# Side-chain swaps in a nanobody against an actinomycete SEC-C motif-containing protein

A surface that mixes aromatic rings, acidic side chains and exposed backbone poses a difficult chemical problem: a binder must cover the nonpolar parts without leaving the polar groups short of partners. Such a surface, on a SEC-C motif-containing protein from Actinomycetes (possibly a single domain of it), was the target of the nanobody examined here. All structures and changes in binding were computed, and none was measured.

Target sequence: MHRGEETAETAVRLMRSRFSAFAVEDEAYLLATWHPATRPERIGFDDGTRWTRLEVVRTEGGGPEDDRGLVEFRAHYLAGTEPGEMHEVSRFVRHDGRWVYVRGKVS

Starting nanobody: QVQLQESGGGLVQPGGSLRLSCAASGFTVRPYLMRWYRQAPGEEREFVAFIQPNSDTTNYADSVKGRFTISRDNGKNTLYLQMNSLKPEDTAVYFCVAKYGMIILSWGQGTQVTVSS

Residues are numbered sequentially along each chain, without an antibody numbering scheme. Each mutant was made from, and compared with, the best design up to that point, called the parent.

## 1. L33E

The binder's L33, in CDR1, only grazed Y77 on a target strand. With glutamate in its place, the modelled interface improved greatly, and the mutant became the parent. E33 formed a hydrogen bond to Y77, probably because a carboxylate can pair with the tyrosine hydroxyl as leucine cannot. Binder F47 also gained packing on target E82, although binder Y37 lost its bond to the backbone of target G48.

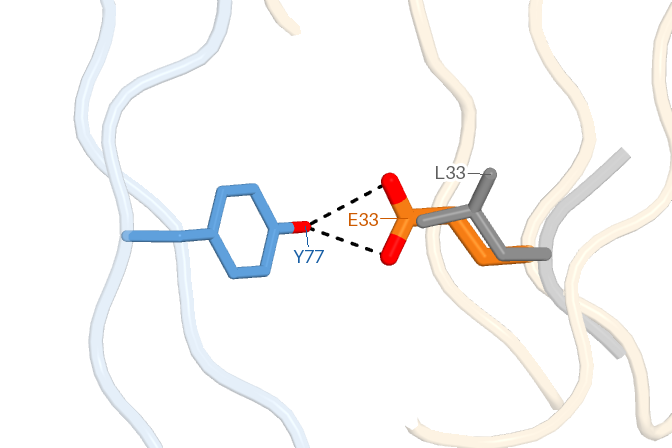
L33E beside target Y77, with the old side chain in gray, the new one in orange and target residues in blue. Dashes in these pictures mark polar contacts in a single prediction; the text goes by what most predictions agree on, which may be fewer bonds.

## 2. I104V

In CDR3, I104 made a backbone-to-backbone hydrogen bond with target G44 and rested on F45 and D46 of the same loop. Predicted affinity rose sharply with valine, and the swap was kept. V104 retained the bond and packed on G44 and D46, while binder Y37, F50 and K99 gained contacts. The shorter side chain may have let the whole binder settle more closely.

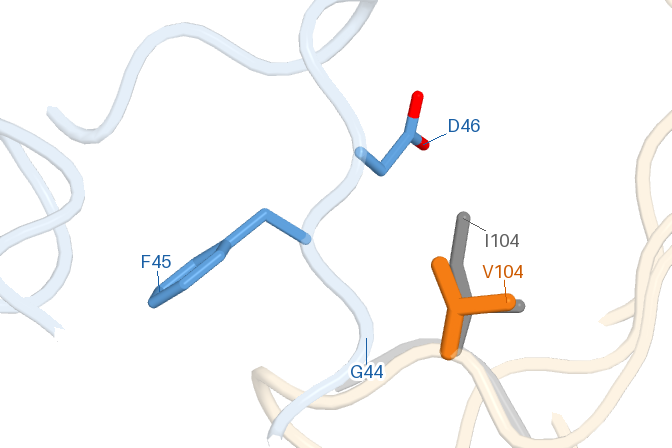
I104V with target G44, F45 and D46.

## 3. Y100M

CDR3 residue Y100 lay against target V106 and hydrogen-bonded to its backbone. The modelled interaction became much weaker with methionine. M100 hardly reached V106, suggesting that a flexible chain with neither ring nor hydroxyl could not hold this strand.

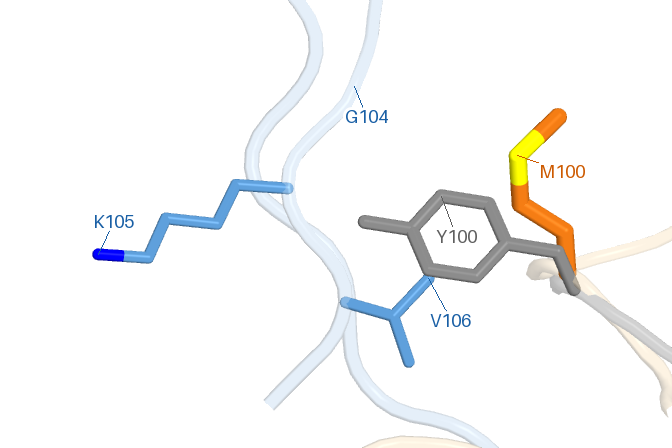
Y100M with target G104, K105 and V106.

## 4. R30N and E33D

Both swaps fell in CDR1, where R30 had no consistent contact and E33 bonded to target Y77. Together they were expected to reduce affinity. N30 remained uninvolved, D33 only brushed Y77, and the salt bridge from binder R45 to target D47 disappeared. Aspartate was probably too short for the bond to Y77, though its effect was not separated from that of R30N.

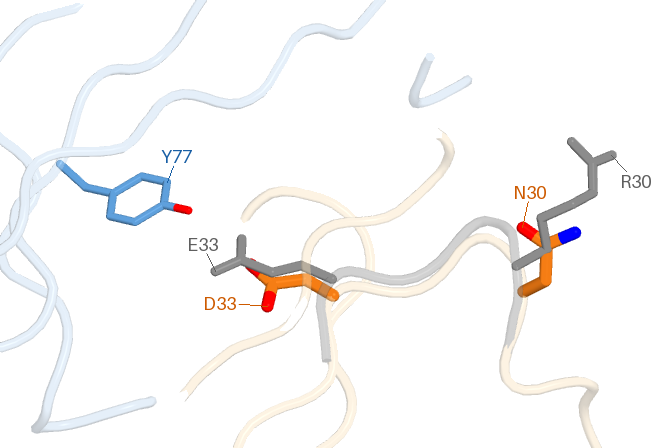
E33D and R30N, shown with target Y77.

## 5. Y100L

Leucine replaced the CDR3 tyrosine that packed on target V106 and bonded to its backbone. Predicted affinity fell steeply. Like methionine, L100 scarcely met V106, and binder F50 and N59 lost packing on target A79 and E82, respectively. Hydrophobicity alone seemed insufficient here.

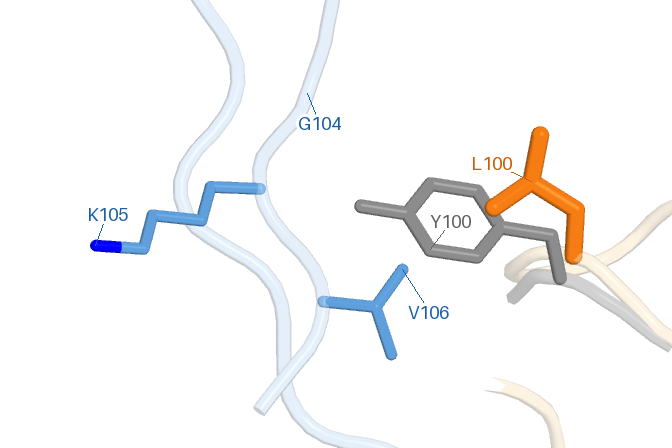
Y100L with target G104, K105 and V106.

## 6. G101V and M102F

In CDR3, G101 lightly contacted target W51, M86, E88 and V106, while M102 nestled among the rings of target F19, F22, W51 and F73. The modelled interface deteriorated severely, and the mutant could not be placed on the target with confidence. Added bulk may have crowded the loop out, but either swap could have been responsible.

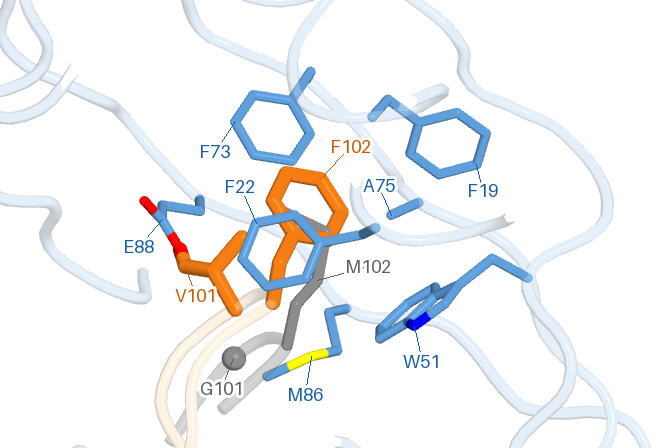
G101V and M102F with target F19, F22, W51, F73, M86 and E88.

## 7. Q52K

Q52, in CDR2, hydrogen-bonded to target Y77 and to the backbone of target E85. With lysine, predicted affinity was essentially unchanged, and the parent was retained. K52 made the same bonds, so a long hydrogen-bond donor appeared adequate whether charged or neutral. Binder F50 and K99 lost contacts without an evident net cost.

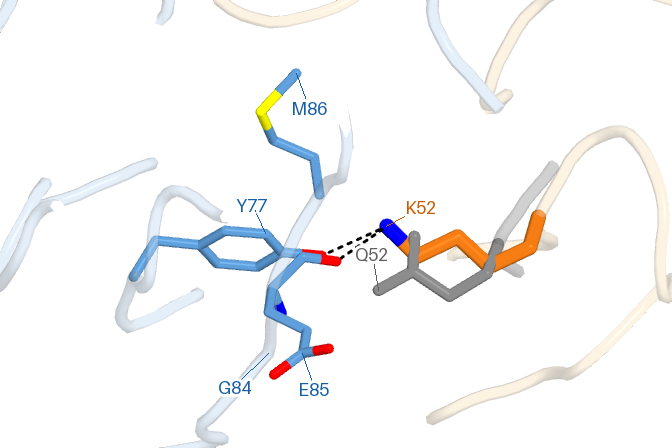
Q52K with target Y77, G84, E85 and M86.

## 8. N59D

The CDR2 residue N59 packed on target E82 and bonded to the backbone of target P83. Swapping it for aspartate was expected to reduce affinity greatly. D59 put a negative charge next to E82 and lacked the amide donor for P83. Repulsion probably unsettled the surrounding area, since binder F50 lost packing on target Y77 and G84, and binder Q52 lost its bond to target E85.

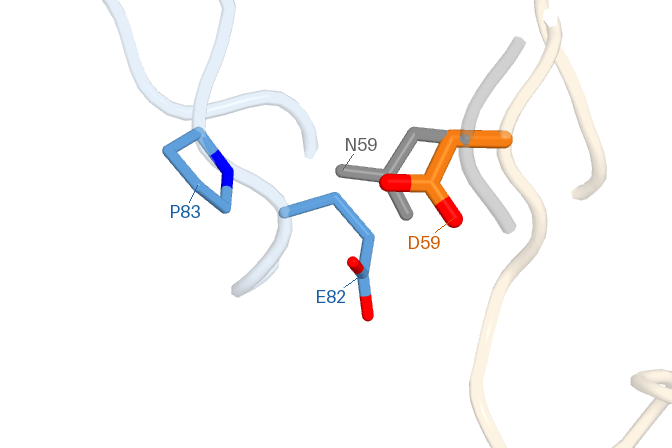
N59D with target E82 and P83.

## 9. G101W

Tryptophan replaced the CDR3 glycine that skimmed target W51, M86, E88 and V106. The modelled interaction became far weaker, and no reliable binding orientation emerged. This swap was made alone, so the result implicated position 101 directly. The site may lack room for an indole, or the loop may need glycine's backbone freedom.

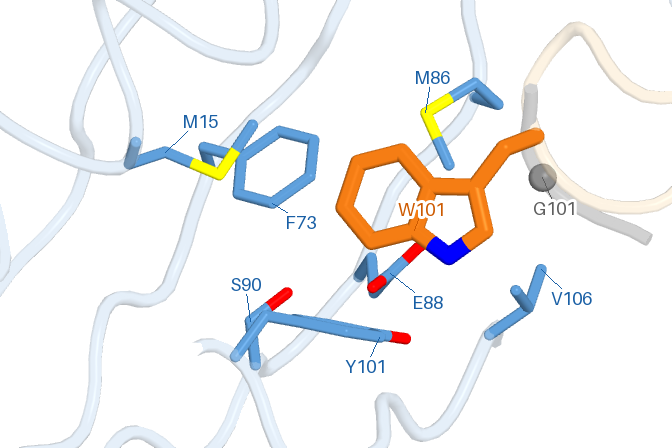
G101W, overlaid on the parent's pose, with target residues including F73, M86, E88 and V106.

## 10. F50Y and Y100N

F50, in CDR2, covered target Y77, A79 and G84, while Y100, in CDR3, held target V106. The modelled interface deteriorated in this double mutant. Y50 kept only a glancing contact with Y77, and N100 only a glancing one with V106. The added hydroxyl may suit that largely nonpolar patch poorly, but the earlier mutants suggested that losing Y100 could alone explain the decline.

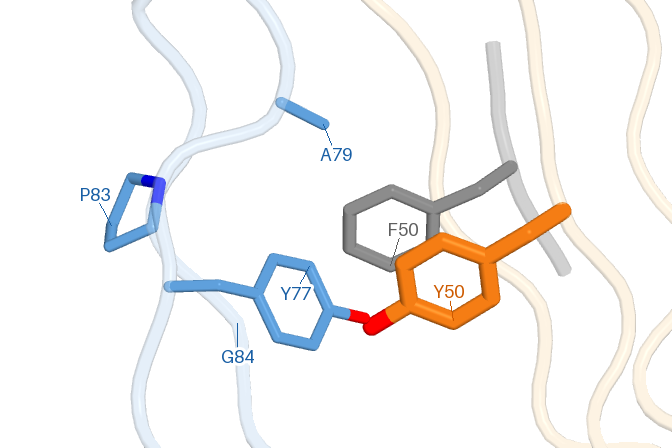
F50Y with target Y77, A79, P83 and G84.

## 11. R35N and Q52S

R35, in CDR1, formed a salt bridge with target D46 and a hydrogen bond to target T49, and Q52, in CDR2, bonded to target Y77 and E85. A large fall in predicted affinity followed these swaps. N35 barely reached D46, S52 had no lasting contact, and binder E33 lost its bond to Y77. Both new side chains were probably too short, though their shares of the loss were unresolved.

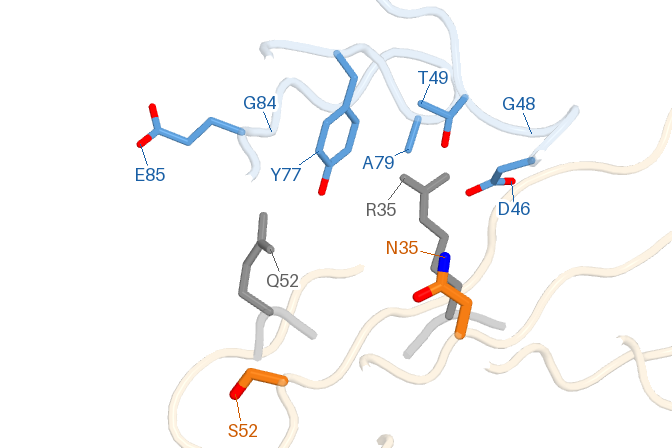
R35N and Q52S with target D46, T49, Y77 and E85.

## 12. I103F

I103, in CDR3, packed against target F22 and W34. The modelled interaction became weaker with phenylalanine. F103 touched the same residues, but binder R45 lost its salt bridge to target D47 and binder K99 its bond to target T49. The larger ring may have nudged the binder away from those partners.

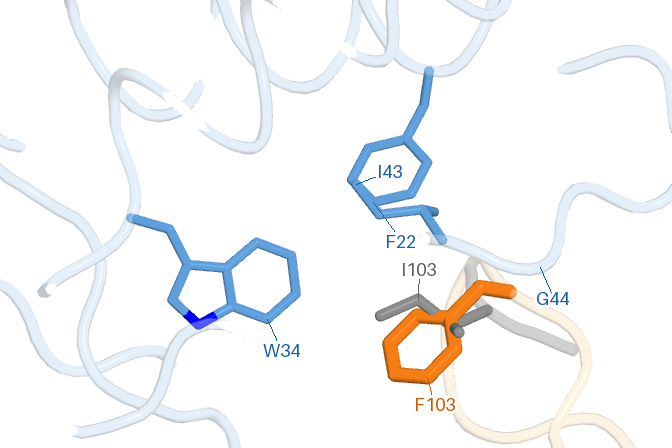
I103F with target F22, W34, I43 and G44.

## 13. R35T and Q52H

These swaps replaced the CDR1 arginine that engaged target D46 and T49 and the CDR2 glutamine that bonded to target Y77 and E85. Predicted affinity fell substantially. T35 made no persistent contact, and H52 merely grazed E85. Reach again seemed to be lacking, along with the positive charge opposite D46, but neither swap was isolated.

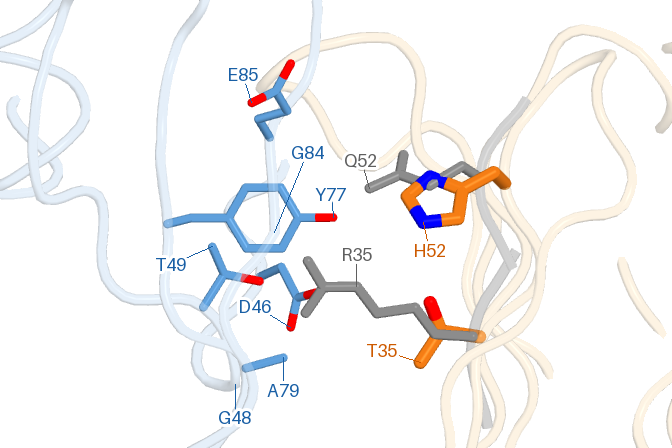
R35T and Q52H with target D46, T49, Y77 and E85.

## 14. M102Y

M102, in CDR3, occupied the pocket lined by target F19, F22, W51 and F73. With tyrosine there, the modelled interface deteriorated drastically, and the binder's placement became uncertain. Methionine can bend to fit between rings, whereas a rigid, wider side chain probably could not. The same explanation would fit the mutant containing M102F.

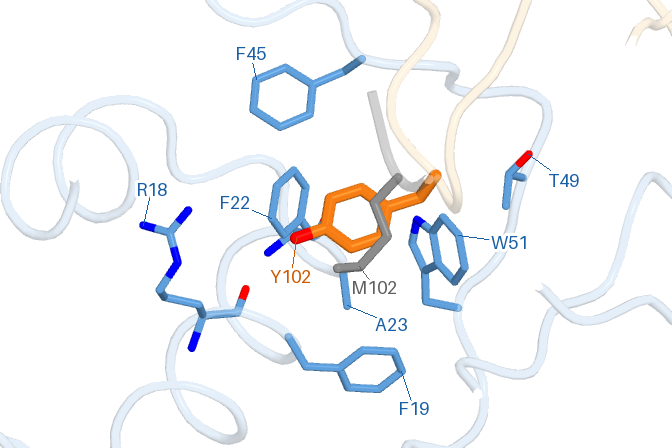
M102Y, overlaid on the parent's pose, with target residues including F19, F22, F45 and W51.

## 15. R35Q and G101F

The CDR1 arginine paired with target D46 and T49 became glutamine, and the CDR3 glycine near target W51, M86, E88 and V106 became phenylalanine. The combination was expected to reduce affinity severely and gave no trustworthy arrangement of the complex. The missing charge, the added bulk or both may have been responsible.

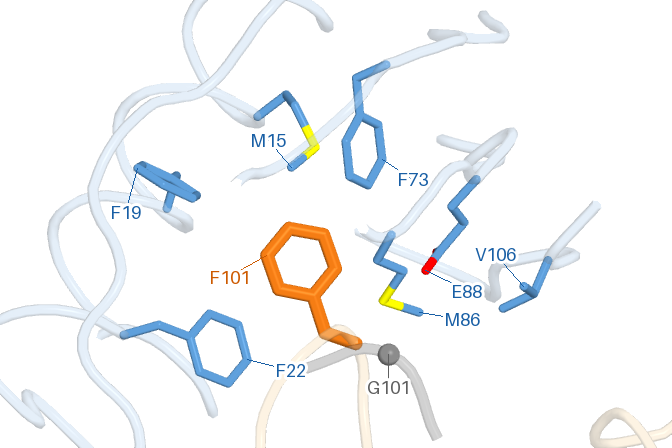
G101F with target residues including F73, M86, E88 and V106.

## 16. P31D and K99I

P31, in CDR1, made marginal contact with target V106. K99, in CDR3, packed on target D46, formed a salt bridge with it and bonded to target T49. The swaps were together expected to enhance affinity, and this mutant became the parent. D31 had no regular partner and I99 only brushed D46, so the contacts did not explain the gain, and neither swap could be credited alone. Binder R35 still engaged D46 and T49, perhaps making the lysine dispensable.

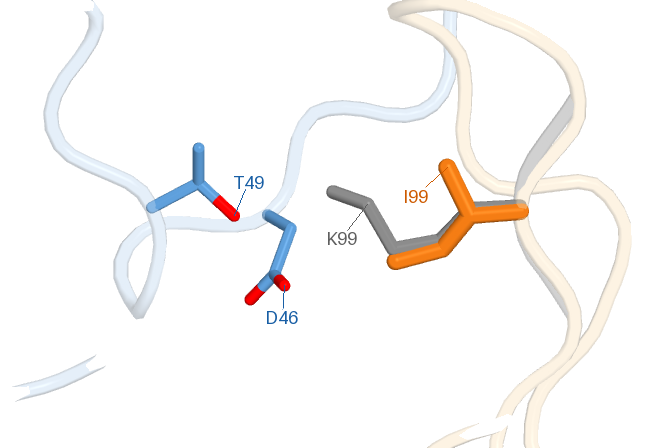
K99I with target D46 and T49.

## 17. G101F and I103T

Within CDR3, G101 lay lightly against target W51, M86, E88 and V106, and I103 packed on target F22, W34 and I43. The modelled interaction became much weaker. F101 did find packing on target F73 and E88, but binder Y100 left target V106 and bonded to the backbone of target G104 instead, while T103 lost W34. The ring may have fitted only by displacing the loop, although the smaller, polar threonine could also have contributed.

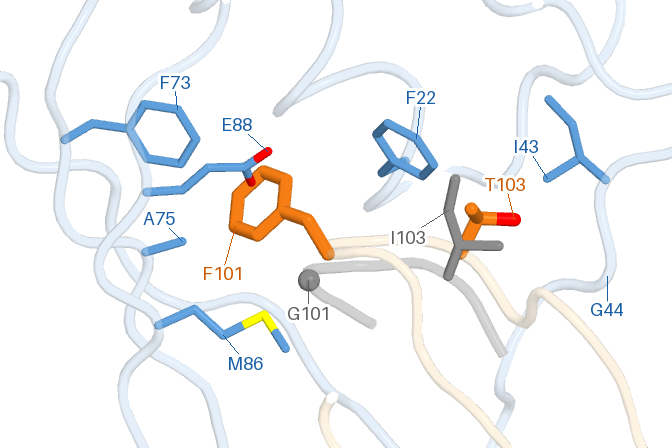
G101F and I103T with target residues including F22, I43, F73 and E88.

## 18. E33V

Valine replaced the CDR1 glutamate that hydrogen-bonded to target Y77. Predicted affinity dropped sharply. V33 made no stable contact, and binder F50 lost packing on target P83 and G84. Taken with leucine and aspartate, this suggested that the position needed both length and a hydrogen-bond acceptor.

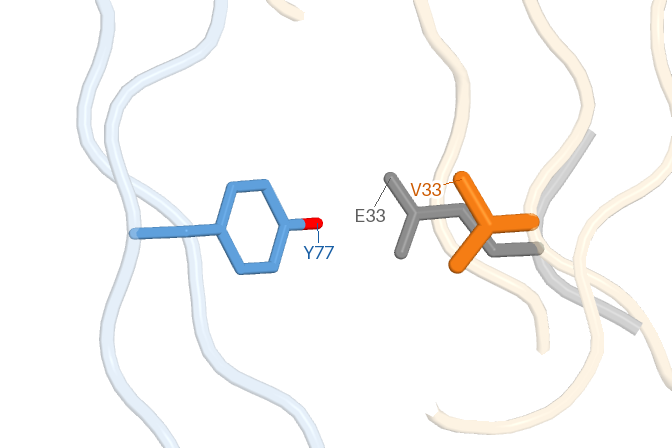
E33V with target Y77.

## The best design and what the target favors

The best design was mutant 16, carrying P31D, L33E, K99I and I104V. Its interface was modelled with confidence, and its predicted affinity was far above that of the starting nanobody.

Final sequence: QVQLQESGGGLVQPGGSLRLSCAASGFTVRDYEMRWYRQAPGEEREFVAFIQPNSDTTNYADSVKGRFTISRDNGKNTLYLQMNSLKPEDTAVYFCVAIYGMIVLSWGQGTQVTVSS

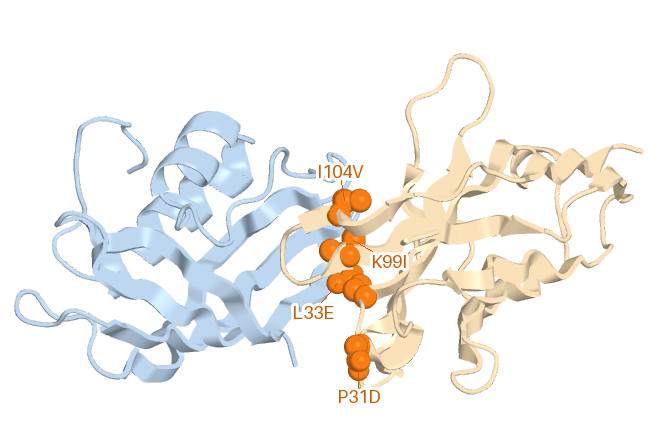
The final complex, with the target in pale blue, the binder in pale orange and side chains that differ from the start as orange spheres.

The predictions favored a CDR3 that fitted closely without excess bulk. This meant tyrosine at 100 for target V106, glycine at 101, flexible methionine at 102 among target F19, F22 and W51, and isoleucine at 103 against target F22, W34 and I43. Valine was preferred to isoleucine at 104, where the backbone paired with target G44.

Elsewhere, they favored polar side chains long enough to meet their partners: glutamate at 33 for target Y77, glutamine or lysine at 52 for the backbone of target E85, and probably arginine at 35 for target D46 and T49, although 35 was never changed alone. Binder F50 covered the target from Y77 to G84, next to a neutral N59. Framework residues R45 and K65, which were not varied, formed salt bridges with target D47 and E82, respectively.

The changes to avoid, by these predictions, were larger residues at binder positions 101 to 103, loss of Y100, short or nonpolar side chains at 33, and a negative charge at 59 beside target E82. Not every salt bridge needed preserving, since the best design did without the one from binder K99.